Our target is translation elongation factor P, a bacterial protein that helps ribosomes get through runs of proline.

Here is the target sequence: MTLWNGQPIAVTPPNFVELEIIETDPGLKGDTAGTGGKPATLSTGAVVKVPLFVQIGEVIKVDTRSGEYVSRVK

The site is built from strands and their adjoining loops. It offers hydrophobic side chains such as Val17, Ile22 and Val62, the acidic Glu20 and Glu23, and a stretch of small residues from Ser43 to Ala46.

We start from this three-helix, 77-residue minibinder: SNFERAAAMARAMAKLIAIAPGLERGLRENAGDTRARRRVVRRFRRQAARILRREGVPPSDYQLMYYTLLLYLAEHQ

Every structure and binding effect here is computed, not measured. We compare each mutant with the parent sequence, meaning the best design so far.

## Mutant 1

We begin with A10S, Y66W and E75V. The binder's Tyr66, on helix 3, lies against target Gly45 and Ala46, while its Glu75 only grazes the target and Ala10 makes no steady contact. Were the binder to take on these mutations, the predicted result would be a large loss of binding. No reliable pose emerges. Tryptophan may be too bulky here, but we cannot separate the three changes.

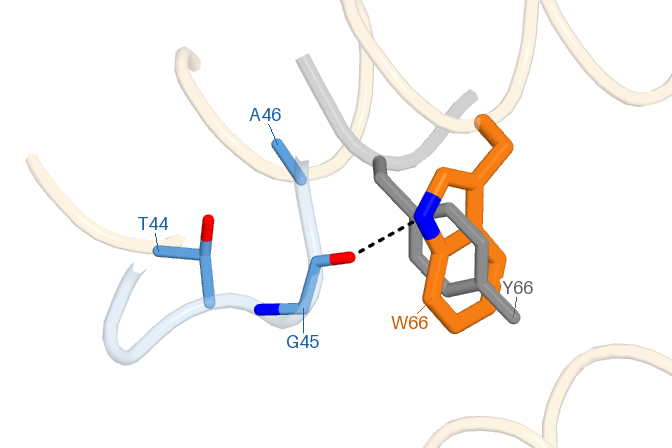
Y66W beside target Thr44, Gly45 and Ala46, with the old side chain gray, the new one orange and target residues blue. Dashes in these pictures mark polar contacts in a single prediction; the discussion ignores those that don't recur across predictions.

## Mutant 2

Next come V41Q and L70M. Val41, on helix 2, touches target Ile22, and Leu70, on helix 3, meets target Val17, Leu19 and Thr44. Per the predictions, the pair appears to compromise binding severely. The binder cannot be placed with confidence. Perhaps polar glutamine is a poor partner for isoleucine.

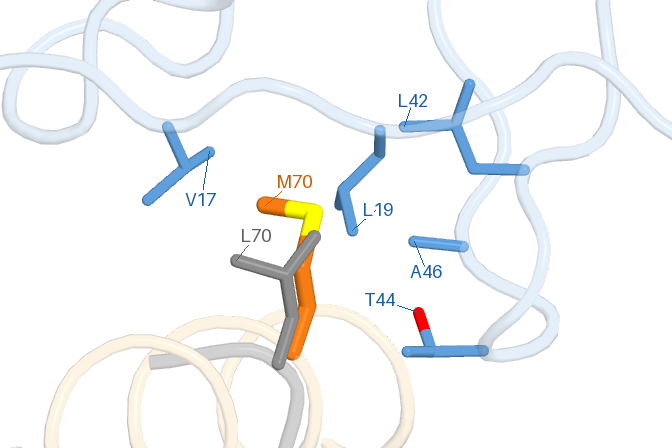
L70M near target Val17, Leu19 and Thr44.

## Mutant 3

F44S and Y66D replace two aromatics: Phe44, which brushes target Thr44, and Tyr66, over target Gly45 and Ala46. On evaluation, this binder is predicted to bind far more weakly than the parent sequence. We have no trustworthy pose, but burying a charge where a ring lay would plausibly be costly.

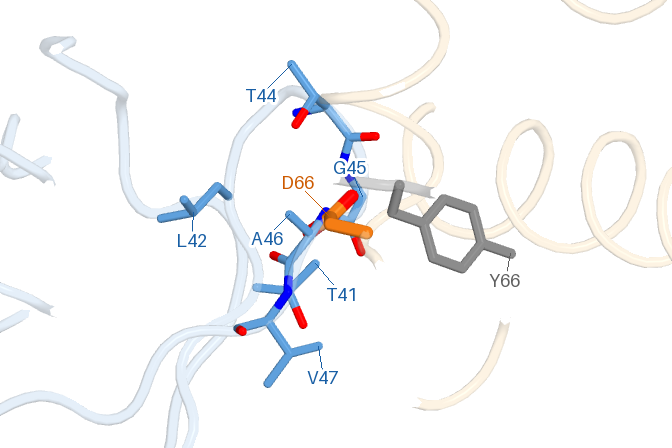
Y66D laid onto the parent's pose, near target Thr44, Gly45 and Ala46.

## Mutant 4

Now take Q63N and Y67L, both on helix 3. Gln63 hydrogen-bonds to the target backbone at Val47. Tyr67 does so at Thr64 and also touches target Gly67. For this binder, the pair is predicted to help binding greatly, and it becomes part of the parent sequence.

The pose shifts. Asn63 keeps the Val47 bond and adds contact with target Ala46, while Leu67 settles against target Ala46 and Val62. Target Thr44 gains packing from Phe44 and a hydrogen bond from Tyr66's backbone, and binder Thr68 reaches target Thr64. The smaller side chains may let the helix seat better, though the credit belongs to the pair.

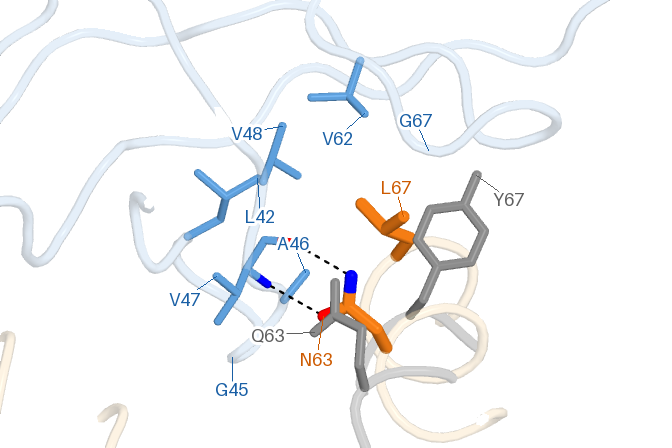
Y67L and Q63N with target Ala46, Val47 and Val62.

## Mutant 5

L23M and R38M alter Leu23, on helix 1 against target Thr44, and Arg38, on helix 2 against target Glu23. Were we to adopt both, we would expect much weaker binding. The methionines keep those contacts, and Met38 and Arg37 reach target Ile22. However, Thr34 loses target Ile56, and Val41 loses target Ser43. These modest changes hardly explain so large a drop.

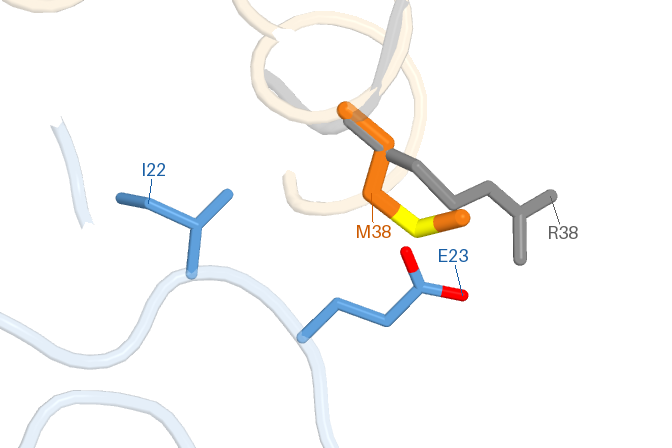
R38M with target Ile22 and Glu23, the parent laid onto the new pose.

## Mutant 6

Consider R38D and L71F. Arg38 sits against target Glu23, and Leu71, on helix 3, against target Val17. In the modelling, the combination appears neutral. The binder shifts, and Phe71 spreads across target Val17, Val62 and Thr64. Asp38 still touches Glu23, but binder Arg42 loses its salt bridge there, and helix 3 trades some packing contacts for others. Gains and losses may cancel, and we keep the parent sequence.

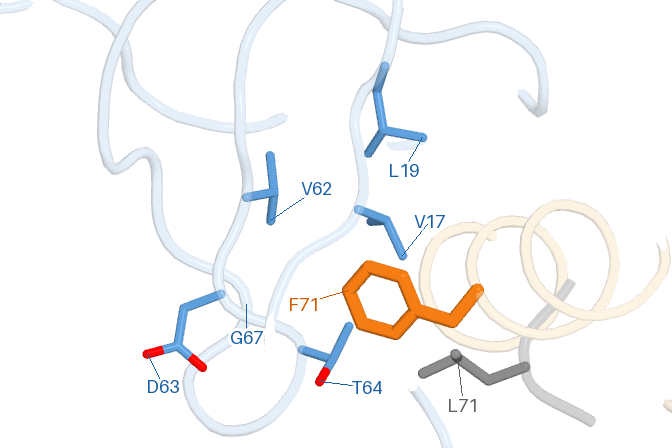
L71F with target Val17, Val62 and Thr64, the parent laid onto the new pose.

## Mutant 7

R38K, V41Q and F44Q all fall on helix 2. Arg38 touches target Glu23, Val41 target Ile22 and Ser43, and Phe44 target Thr44. This binder is computed to bind far more weakly than the parent sequence. No dependable pose appears. Both mutants carrying V41Q fare badly, which suggests this face needs hydrophobic packing, although neither isolates that mutation.

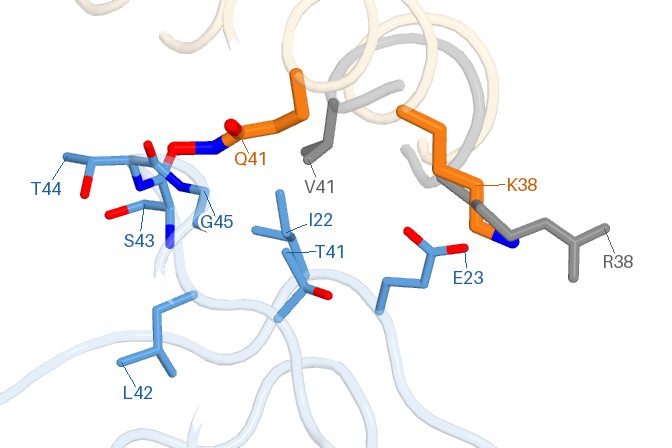
V41Q and R38K near target Ile22, Glu23 and Ser43.

## Mutant 8

With Y66V and L71M, we change the ring over target Gly45 and Ala46 and the leucine on target Val17. For this binder, the mutations sharply hinder predicted binding. Its placement is uncertain, but short, branched valine probably cannot cover what the ring covers, and it is less comfortable in a helix.

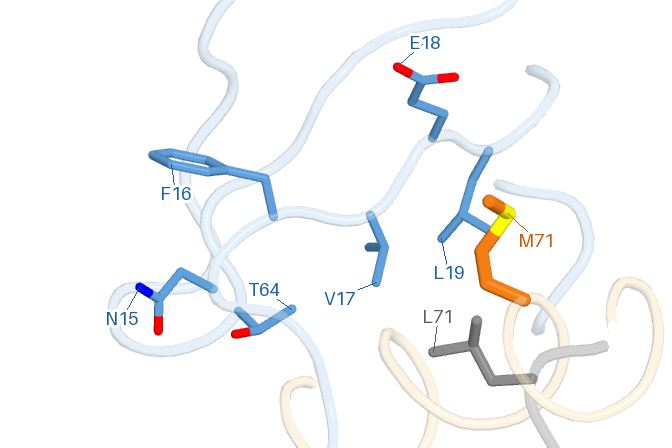
L71M near target Val17 and Thr64.

## Mutant 9

Here we have R37H, R38L and L71S. Arg37, on helix 2, forms a salt bridge with target Glu20, while Arg38 and Leu71 touch target Glu23 and Val17, respectively. Were the binder to take on all three, modelled binding would fall steeply. There is no convincing pose to inspect. Giving up a charge pair and a hydrophobic contact together may be too much.

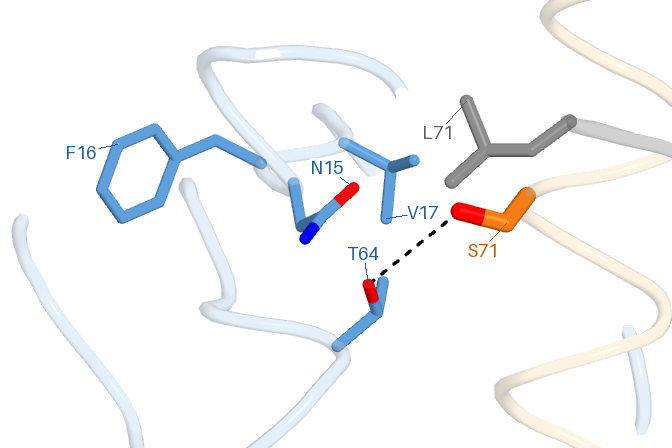
L71S near target Phe16, Val17 and Thr64.

## Mutant 10

E24Q, T34H and L70G put one mutation in each helix. Glu24 has no steady partner, Thr34 touches target Ile56, and Leu70 now rests on target Thr44. Per the calculations, the set appears to boost binding, so all three enter the parent sequence.

Gln24 stays out of contact, His34 keeps Ile56, and Gly70 only skims the surface. Leu67 takes over from Thr68 in touching target Thr64. Removing bulk might ease the fit, but glycine usually destabilizes helices, and the contacts offer no clear explanation.

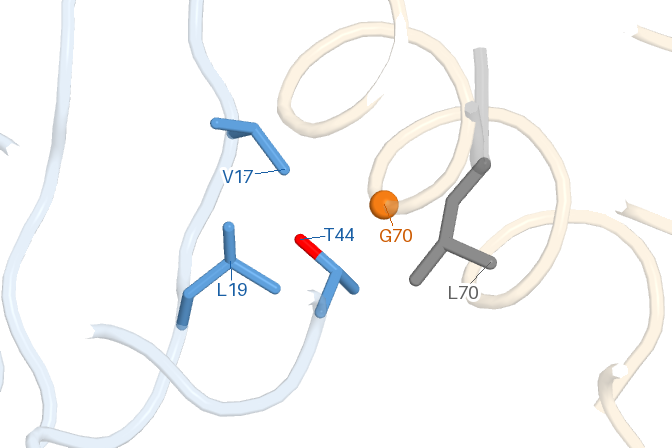
L70G with target Val17, Leu19 and Thr44.

## Mutant 11

Now for R37K, L64F and E75S. Arg37 pairs with target Glu20 and leans on Ile22. Leu64 grazes target Thr64, and Glu75 has no lasting contact. On evaluation, this binder is expected to bind about as strongly as the parent sequence, which we retain. Lys37 preserves both interactions, so either long, positive side chain seems to serve. The other two positions remain peripheral.

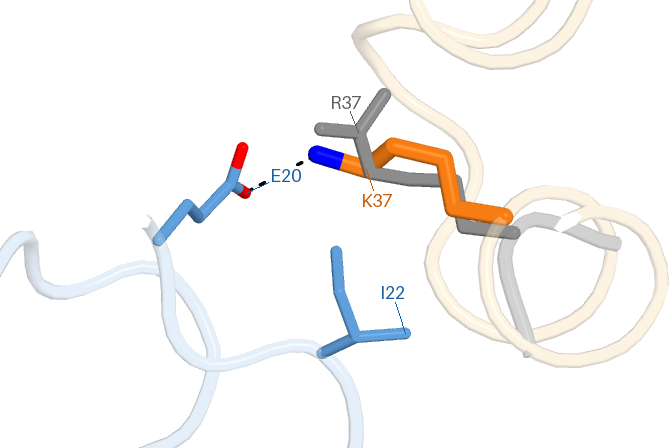
R37K with target Glu20 and Ile22.

## Mutant 12

Y66L and L71V replace Tyr66, spanning target Thr44 to Ala46, and Leu71, on target Val17 and Thr64. For this binder, the pair is predicted to hinder binding badly. The pose is different, and neither new residue holds a steady contact. Hydrophobicity alone seems insufficient: a flat ring may fit best over the backbone that target Gly45 leaves exposed.

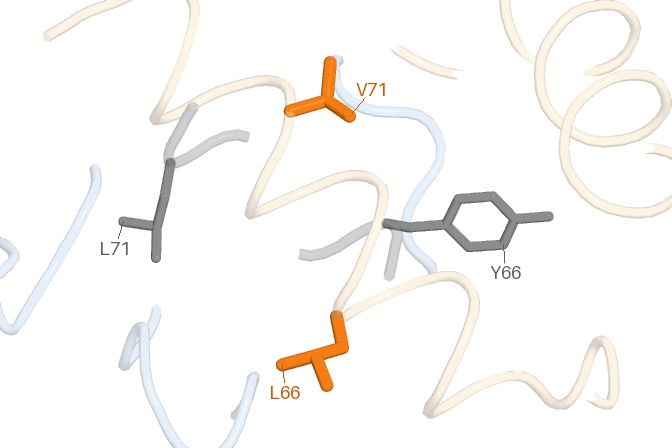
Y66L and L71V, the parent laid onto the new pose.

## Mutant 13

Take H34T, P59R and L71Q. His34 touches target Ile56, Pro59 has no steady partner, and Leu71 meets target Val17 and Thr64. Were we to make these changes, predicted binding would be essentially unchanged, so the parent sequence stands. Thr34 keeps Ile56, Arg59 stays free, and Gln71 retains only Val17. Position 71 apparently tolerates a polar side chain.

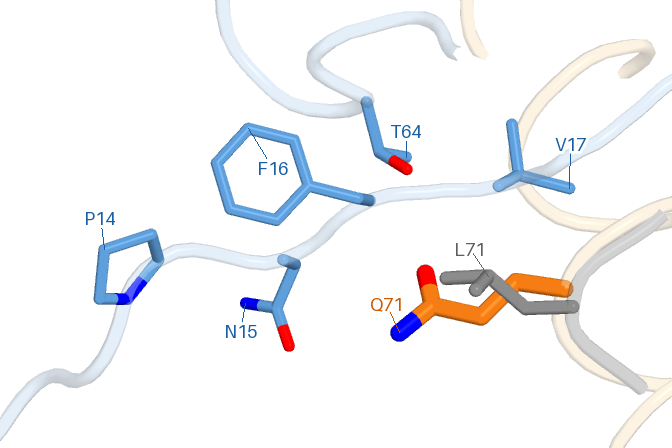
L71Q near target Val17 and Thr64.

## Mutant 14

M9Q and Y66F change Met9, on helix 1 and now out of contact, and Tyr66, across target Thr44 to Ala46. Per the predictions, they appear neutral, and neither is carried forward. Phe66 keeps the same packing, along with the hydrogen bond to Thr44, which uses the binder's backbone. We can infer that the ring matters and the hydroxyl is dispensable.

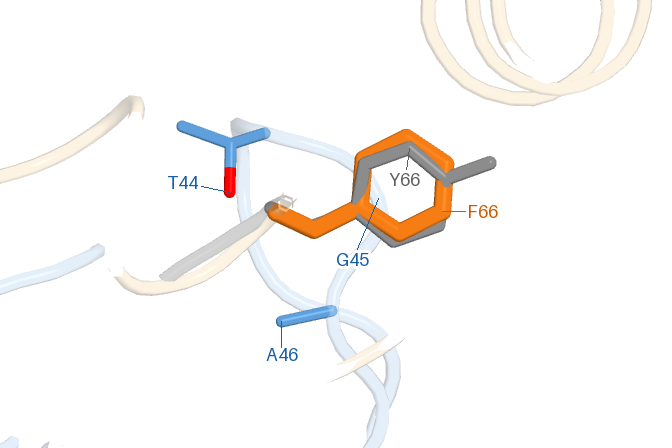
Y66F with target Thr44, Gly45 and Ala46.

## Mutant 15

We turn to H34T, V40I and L71A. His34 rests on target Ile56 and Leu71 on target Val17 and Thr64, while Val40 has no regular partner. This binder is modelled to bind about as well as the parent sequence, which stays. Thr34 holds Ile56, Ile40 adds no contact, and Ala71 touches target Pro14 and Val17, though Leu67 loses target Thr64. Bulk seems optional at position 71.

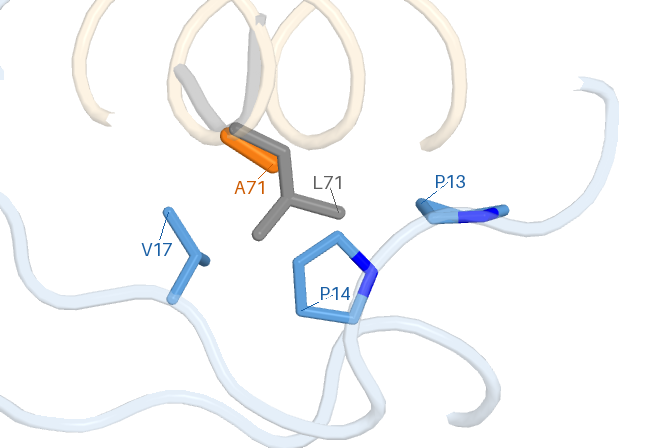
L71A with target Pro13, Pro14 and Val17, the parent laid onto the new pose.

## Mutant 16

Consider R37E, Y66H and L67F. Arg37 pairs with target Glu20, Tyr66 covers target Thr44 to Ala46, and Leu67 contacts target Ala46, Val62 and Thr64. For this binder, the trio hinders predicted binding, and we leave it behind.

Glu37 puts a negative charge near Glu20, a likely source of repulsion. His66 still covers Gly45 and Ala46 and hydrogen-bonds to Thr44's backbone, while Phe67 also reaches target Gly67. But Phe44 loses target Thr44 and Asn63 loses target Ala46, so poorer packing may contribute.

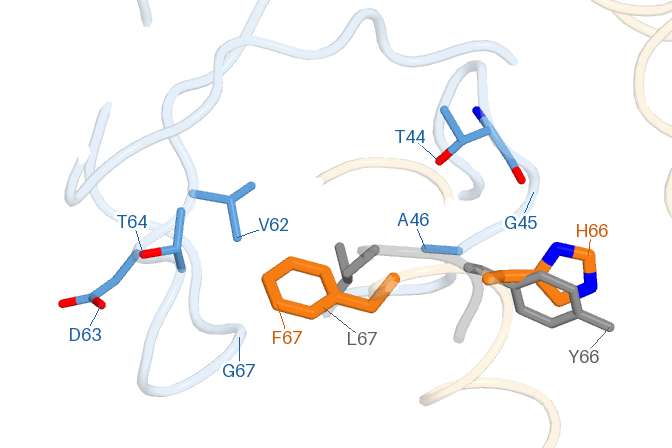
L67F and Y66H with target Thr44, Ala46, Val62 and Gly67.

## What this target wants

The best design is mutant 10, which carries E24Q, T34H, Q63N, Y67L and L70G. It is predicted to bind far better than the start, with a confidently modelled interface.

Here is its sequence: SNFERAAAMARAMAKLIAIAPGLQRGLRENAGDHRARRRVVRRFRRQAARILRREGVPPSDYNLMYLTLGLYLAEHQ

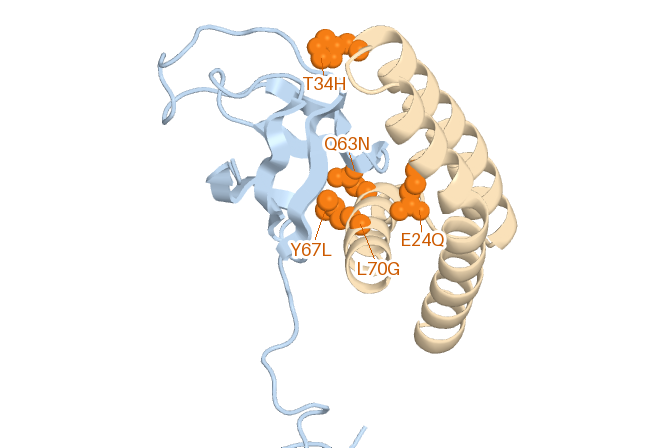
The whole final complex, with the target pale blue, the binder pale orange and side chains that differ from the start as orange spheres.

The predictions favor an interface carried by helices 2 and 3. On helix 3, they favor tyrosine or phenylalanine at 66, lying over target Gly45 and Ala46. They also prefer Asn63 together with Leu67, one bonding to the backbone of target Val47 and the other packing against target Ala46 and Val62. On helix 2, they favor arginine or lysine at 37, facing target Glu20, and hydrophobic residues at 41 and 44, against target Ile22 and Thr44. Binder position 70 needs no large side chain, 34 accepts histidine or threonine, and 71 tolerates several kinds.

The things to avoid appear to be losing or enlarging the ring at 66, placing an acid at 37, and making 41 or 44 polar. Since every mutant combines mutations, each of these preferences remains an inference.